# Varying a minibinder against HypA, one side chain at a time

The target is the hydrogenase maturation factor HypA from Actinomycetes: MHELGITQGIAEAVLDAVADARVTCVHLEIGRLSGVVADSVRFCFDLVAEGTALEGARLEIAEPAGWGACRDCGNEFDVTGPIALCRCGGGDVAVLAGRELRIRSVEVE

The starting binder is a 76-residue minibinder: MTPVEEARQAIRRLARRLAPMRAERALRELRAFALRYLRENPGLTPSEKKQTAQGFLDLSNVLRARLAAEREAADQ

The site is mostly helical. The target's Phe43 and Leu47 form a hydrophobic patch, with Asp39, Ser40, Cys44, Asp46 and Glu50 along the same stretch and Leu4 nearby. The binder meets this surface with its second and third helices. All structures and binding effects here come from computational prediction, not from measurement.

## 1. S60I

Ser60, on the binder's third helix, rests against the target's Phe43. With S60I, the binder is expected to bind less tightly than the starting design, which remains the current lead.

The variant has no reliable modelled pose, so its contacts are unknown. Isoleucine is more hydrophobic than serine, but its branched side chain may need more room than Phe43 leaves.

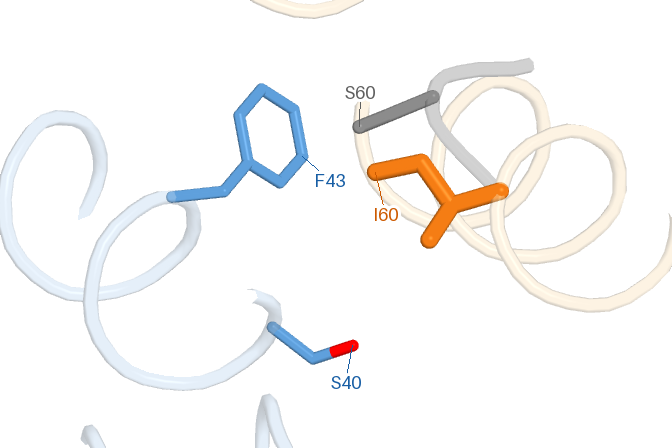
S60I beside the target's Ser40 and Phe43, with the old side chain in gray, the new one in orange and target residues in blue. Each close-up shows one of several predicted models, with close polar atoms joined by dashes; a bond that most other predictions lack is treated as absent in the text.

## 2. K49R

Lys49, also on the binder's third helix, makes no consistent contact with the target. For binding, K49R is predicted to be beneficial, and the variant becomes the current lead.

Arg49 keeps the positive charge and likewise has no regular partner on the target, so the contacts do not explain the gain.

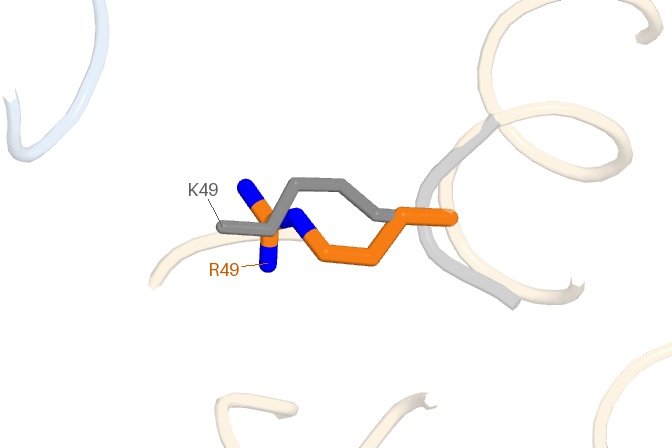
K49R, with no target residue near enough to be drawn.

## 3. R64V

The binder's Arg64 lies against the target's Asp39 and Ser40 and hydrogen-bonds to the latter. The R64V variant is predicted to lose a great deal of affinity and is set aside.

It cannot be placed on the target with confidence. Valine is short and its side chain cannot form hydrogen bonds, so it probably leaves this polar edge of the site unengaged.

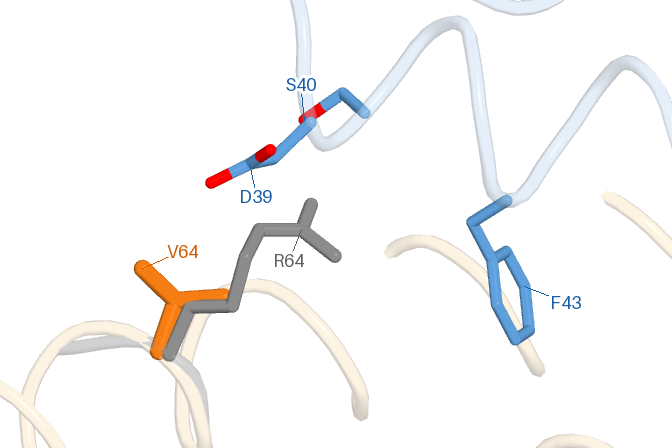
R64V laid onto the current lead's pose, with the target's Asp39, Ser40 and Phe43.

## 4. L35P

Leu35, on the binder's second helix, touches the target's Leu47. By the prediction, L35P makes a much looser binder than the current lead, so leucine stays.

No dependable pose emerges. Proline lacks the backbone hydrogen that a helix uses for bonding, so it may distort the helix as well as remove a hydrophobic contact.

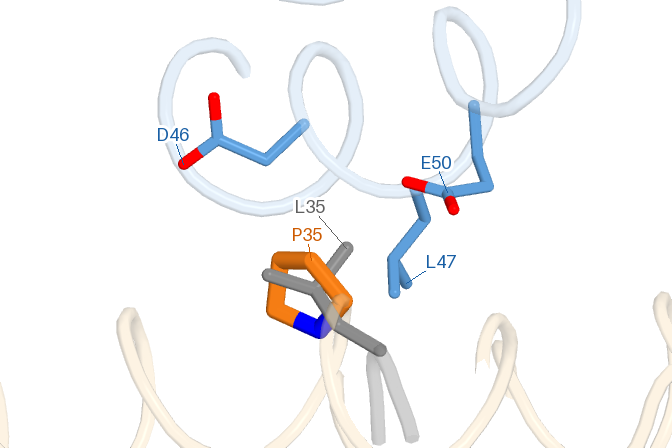
L35P near the target's Asp46, Leu47 and Glu50.

## 5. K50F

The binder's Lys50, on the third helix, only grazes the target's Leu4 and Gln8. The K50F form is predicted to grip the target far more tightly. It becomes the current lead, carrying K49R with it.

Phe50 packs against the target's Leu4, Gly5 and Gln8. Glycine has no side chain and leaves an open patch on a helix, which a flat ring can plausibly cover while leaning on the neighboring leucine.

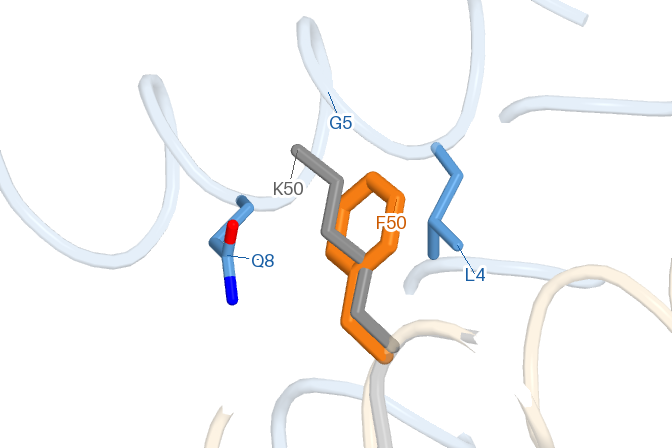
K50F with the target's Leu4, Gly5 and Gln8.

## 6. L35F

In the current lead, Leu35 contacts the target's Asp46 and Leu47. With L35F, the binder is expected to bind much less tightly, and the change is dropped.

The variant's placement is uncertain. Phenylalanine is hydrophobic too, but its rigid ring may fit poorly here. Together with the proline result, this suggests that leucine's particular shape matters.

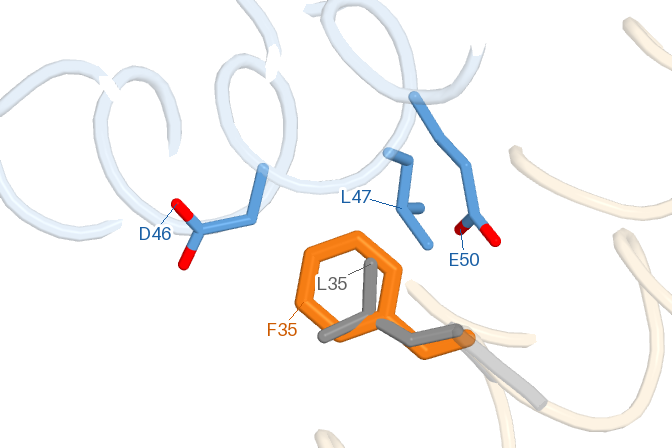
L35F near the target's Asp46, Leu47 and Glu50.

## 7. F56Q

Phe56, on the binder's third helix, meets the target's Phe43. F56Q is computed to be very harmful to binding, so phenylalanine is kept.

There is no trustworthy pose to inspect. The likely cost is replacing an aromatic contact with a polar amide, which is unfavorable to bury without hydrogen-bond partners.

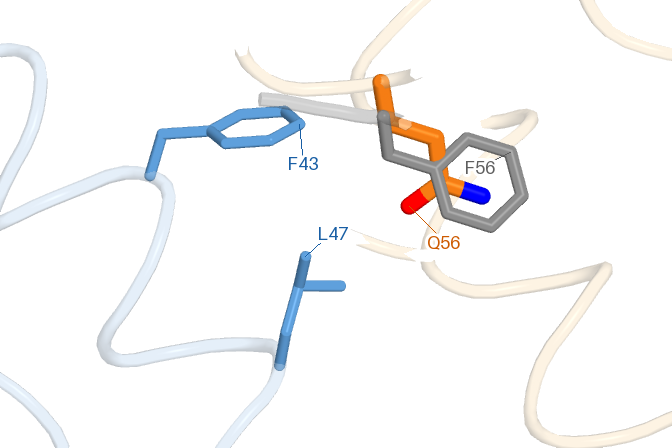
F56Q with the target's Phe43 and Leu47.

## 8. L38K

Leu38, on the binder's second helix, sits against the target's Leu47. The L38K variant is predicted to lose much of the current lead's affinity and is not carried forward.

Lys38 hydrogen-bonds to the backbone of the target's Leu47 and Glu50, but the packing on Leu47 is gone. The new bonds apparently do not repay the loss of nonpolar cover.

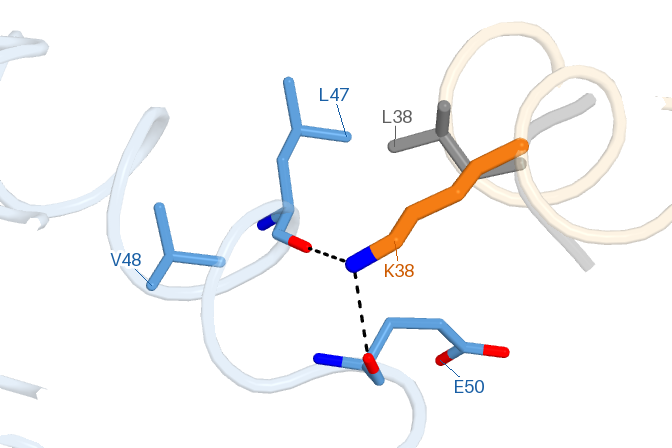
L38K with the target's Leu47, Val48 and Glu50.

## 9. F50V

The binder's Phe50 spans the target's Leu4, Gly5 and Gln8. F50V is expected to make a far looser binder, leaving the current lead unchanged.

Val50 just brushes Leu4 and Gln8 and has no contact with Gly5. It seems too short to cover the patch.

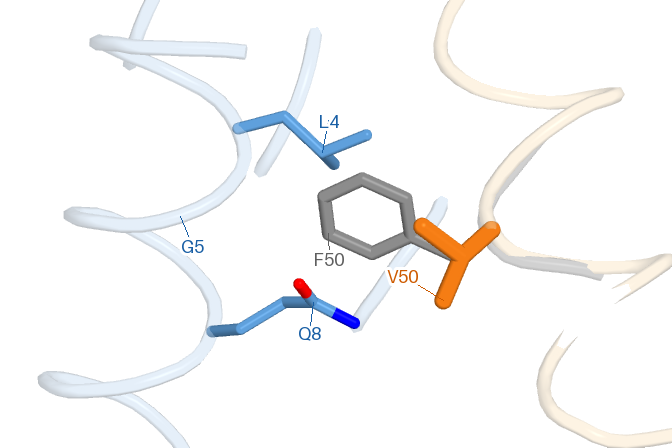
F50V with the target's Leu4, Gly5 and Gln8.

## 10. F50L

This change puts leucine in place of the same ring over the target's Leu4, Gly5 and Gln8. The F50L form is modelled as gripping the target far less tightly, and Phe50 stays.

Leu50 packs against Leu4 alone. Lysine, valine and leucine all fall well short of phenylalanine, which suggests that the breadth of the ring counts, beyond hydrophobicity.

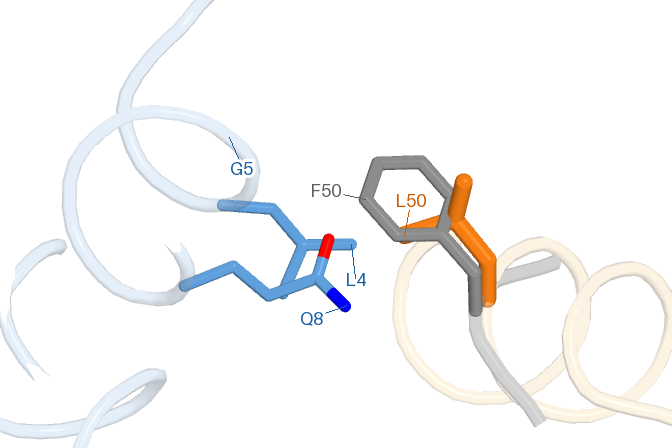
F50L with the target's Leu4, Gly5 and Gln8.

## 11. A53I

Ala53, on the binder's third helix, touches the target's Leu4. With A53I, the binder is expected to bind more tightly. The change joins K49R and K50F in the current lead.

Ile53 reaches both Leu4 and Leu47 of the target, probably filling space between them. The binder's Arg49 also now hydrogen-bonds to the backbone of the target's Leu47 and Glu50, so part of the gain may be indirect.

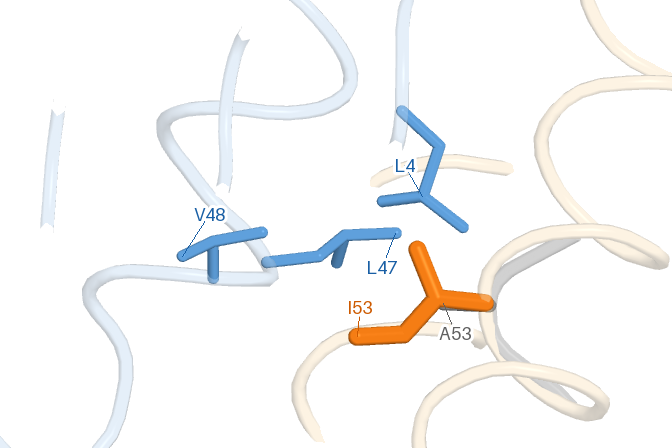
A53I with the target's Leu4, Leu47 and Val48.

## 12. A34S

Ala34, on the binder's second helix, lies against the target's Leu47. For binding, A34S is predicted to be about inconsequential, and the current lead keeps alanine.

Ser34 maintains the contact with Leu47. Serine is only a little larger, which probably lets it occupy the same space.

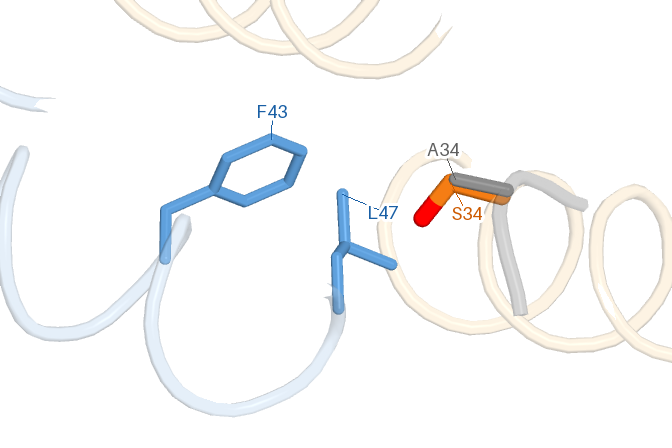
A34S with the target's Phe43 and Leu47.

## 13. L57R

The binder's Leu57, on the third helix, nestles among the target's Ser40, Phe43 and Cys44. The L57R variant is computed to lose affinity sharply and is set aside.

Arg57 still touches Phe43 and Cys44 but no longer Ser40, and the binder's Asn61 loses its hydrogen bond to that serine. A long, charged side chain probably suits this largely nonpolar spot poorly and disturbs its neighbor.

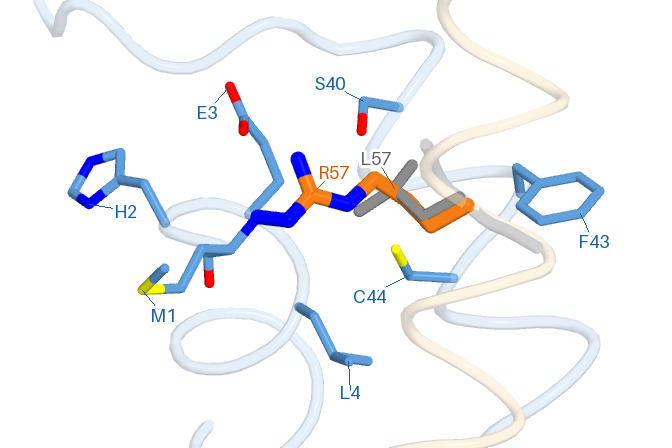
L57R with the target's Met1, His2, Glu3, Leu4, Ser40, Phe43 and Cys44.

## 14. A34L

The binder's Ala34 offers only a methyl group to the target's Leu47. Relative to the current lead, A34L is predicted to make a much looser binder, so it is not adopted.

The modelling settles on no convincing pose. Since serine is tolerated here, leucine's size is the likely problem.

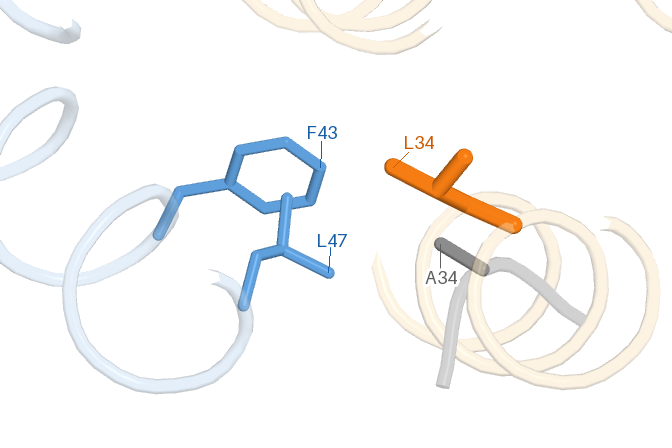
A34L with the target's Phe43 and Leu47.

## 15. A34W

Tryptophan now replaces the same alanine next to the target's Leu47. The A34W form is expected to grip the target far less tightly, and alanine stays.

Again the pose is unresolved. The three changes at this position suggest that the second helix passes too close to the target to admit a bulky side chain.

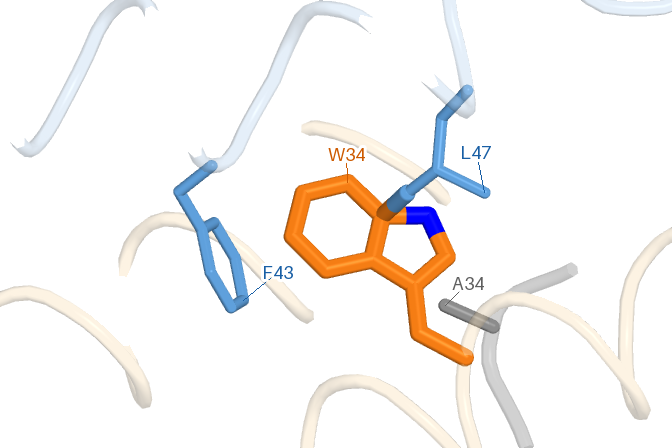
A34W with the target's Phe43 and Leu47.

## 16. L38I

The binder's Leu38, which contacts the target's Leu47, is exchanged for its isomer. With L38I, the binder is expected to bind about as tightly, and the current lead keeps leucine.

Ile38 packs against the target's Glu50 instead, while the binder's Arg39 loses its packing on that glutamate. This position seems to tolerate some rearrangement with a similar hydrophobic side chain.

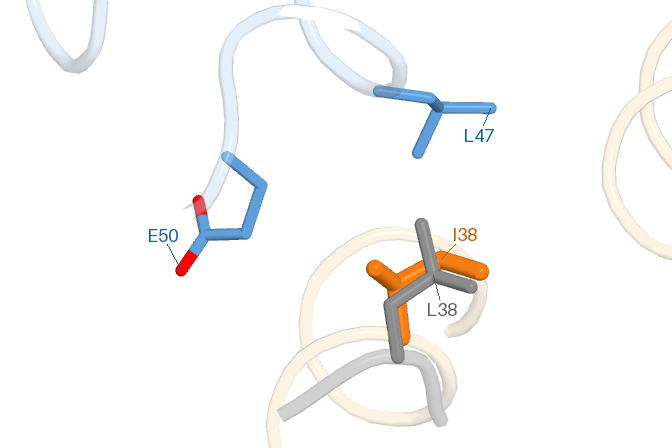
L38I with the target's Leu47 and Glu50.

## The resulting design and what HypA wants

The best design overall carries K49R, K50F and A53I: MTPVEEARQAIRRLARRLAPMRAERALRELRAFALRYLRENPGLTPSERFQTIQGFLDLSNVLRARLAAEREAADQ

Its interface is modelled with confidence, and it is predicted to bind far better than the starting design.

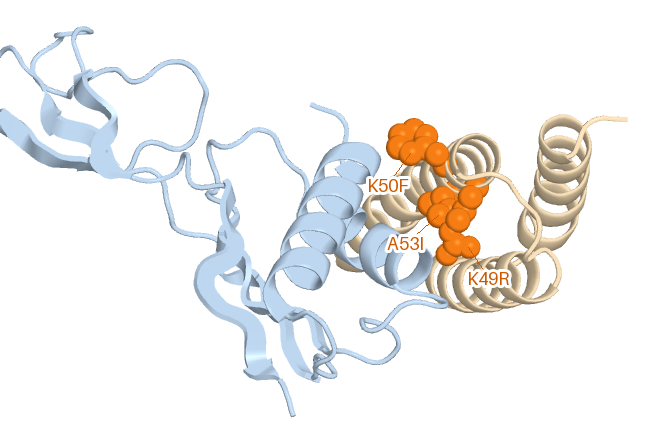
The whole final complex, with the target in pale blue, the binder in pale orange and the side chains that differ from the start as orange spheres.

The predictions favor a closely fitted hydrophobic face over the target's Leu4, Phe43 and Leu47. On the binder's third helix, that means an aromatic ring at position 50 over the target's Gly5, isoleucine at 53 bridging the two leucines, and Phe56 and Leu57 against the target's Phe43. On the second helix, they favor alanine or serine at 34, leucine at 35, and leucine or isoleucine at 38.

Polar contacts line the rim. The binder's Arg64 and Asn61 hydrogen-bond to the target's Ser40, and its Arg49 reaches the target backbone at Leu47 and Glu50. The binder's Arg31 and Arg39 form salt bridges with the target's Asp46 and Glu50, respectively, though no variant changes either arginine.

The predictions disfavor bulk at binder positions 34 and 60, proline or phenylalanine at 35, and polar or charged replacements at 38, 56 and 57. They also weigh against trading the ring at 50, or the arginine at 64, for a smaller aliphatic side chain. Added hydrophobic bulk appears to pay only where the target leaves room for it.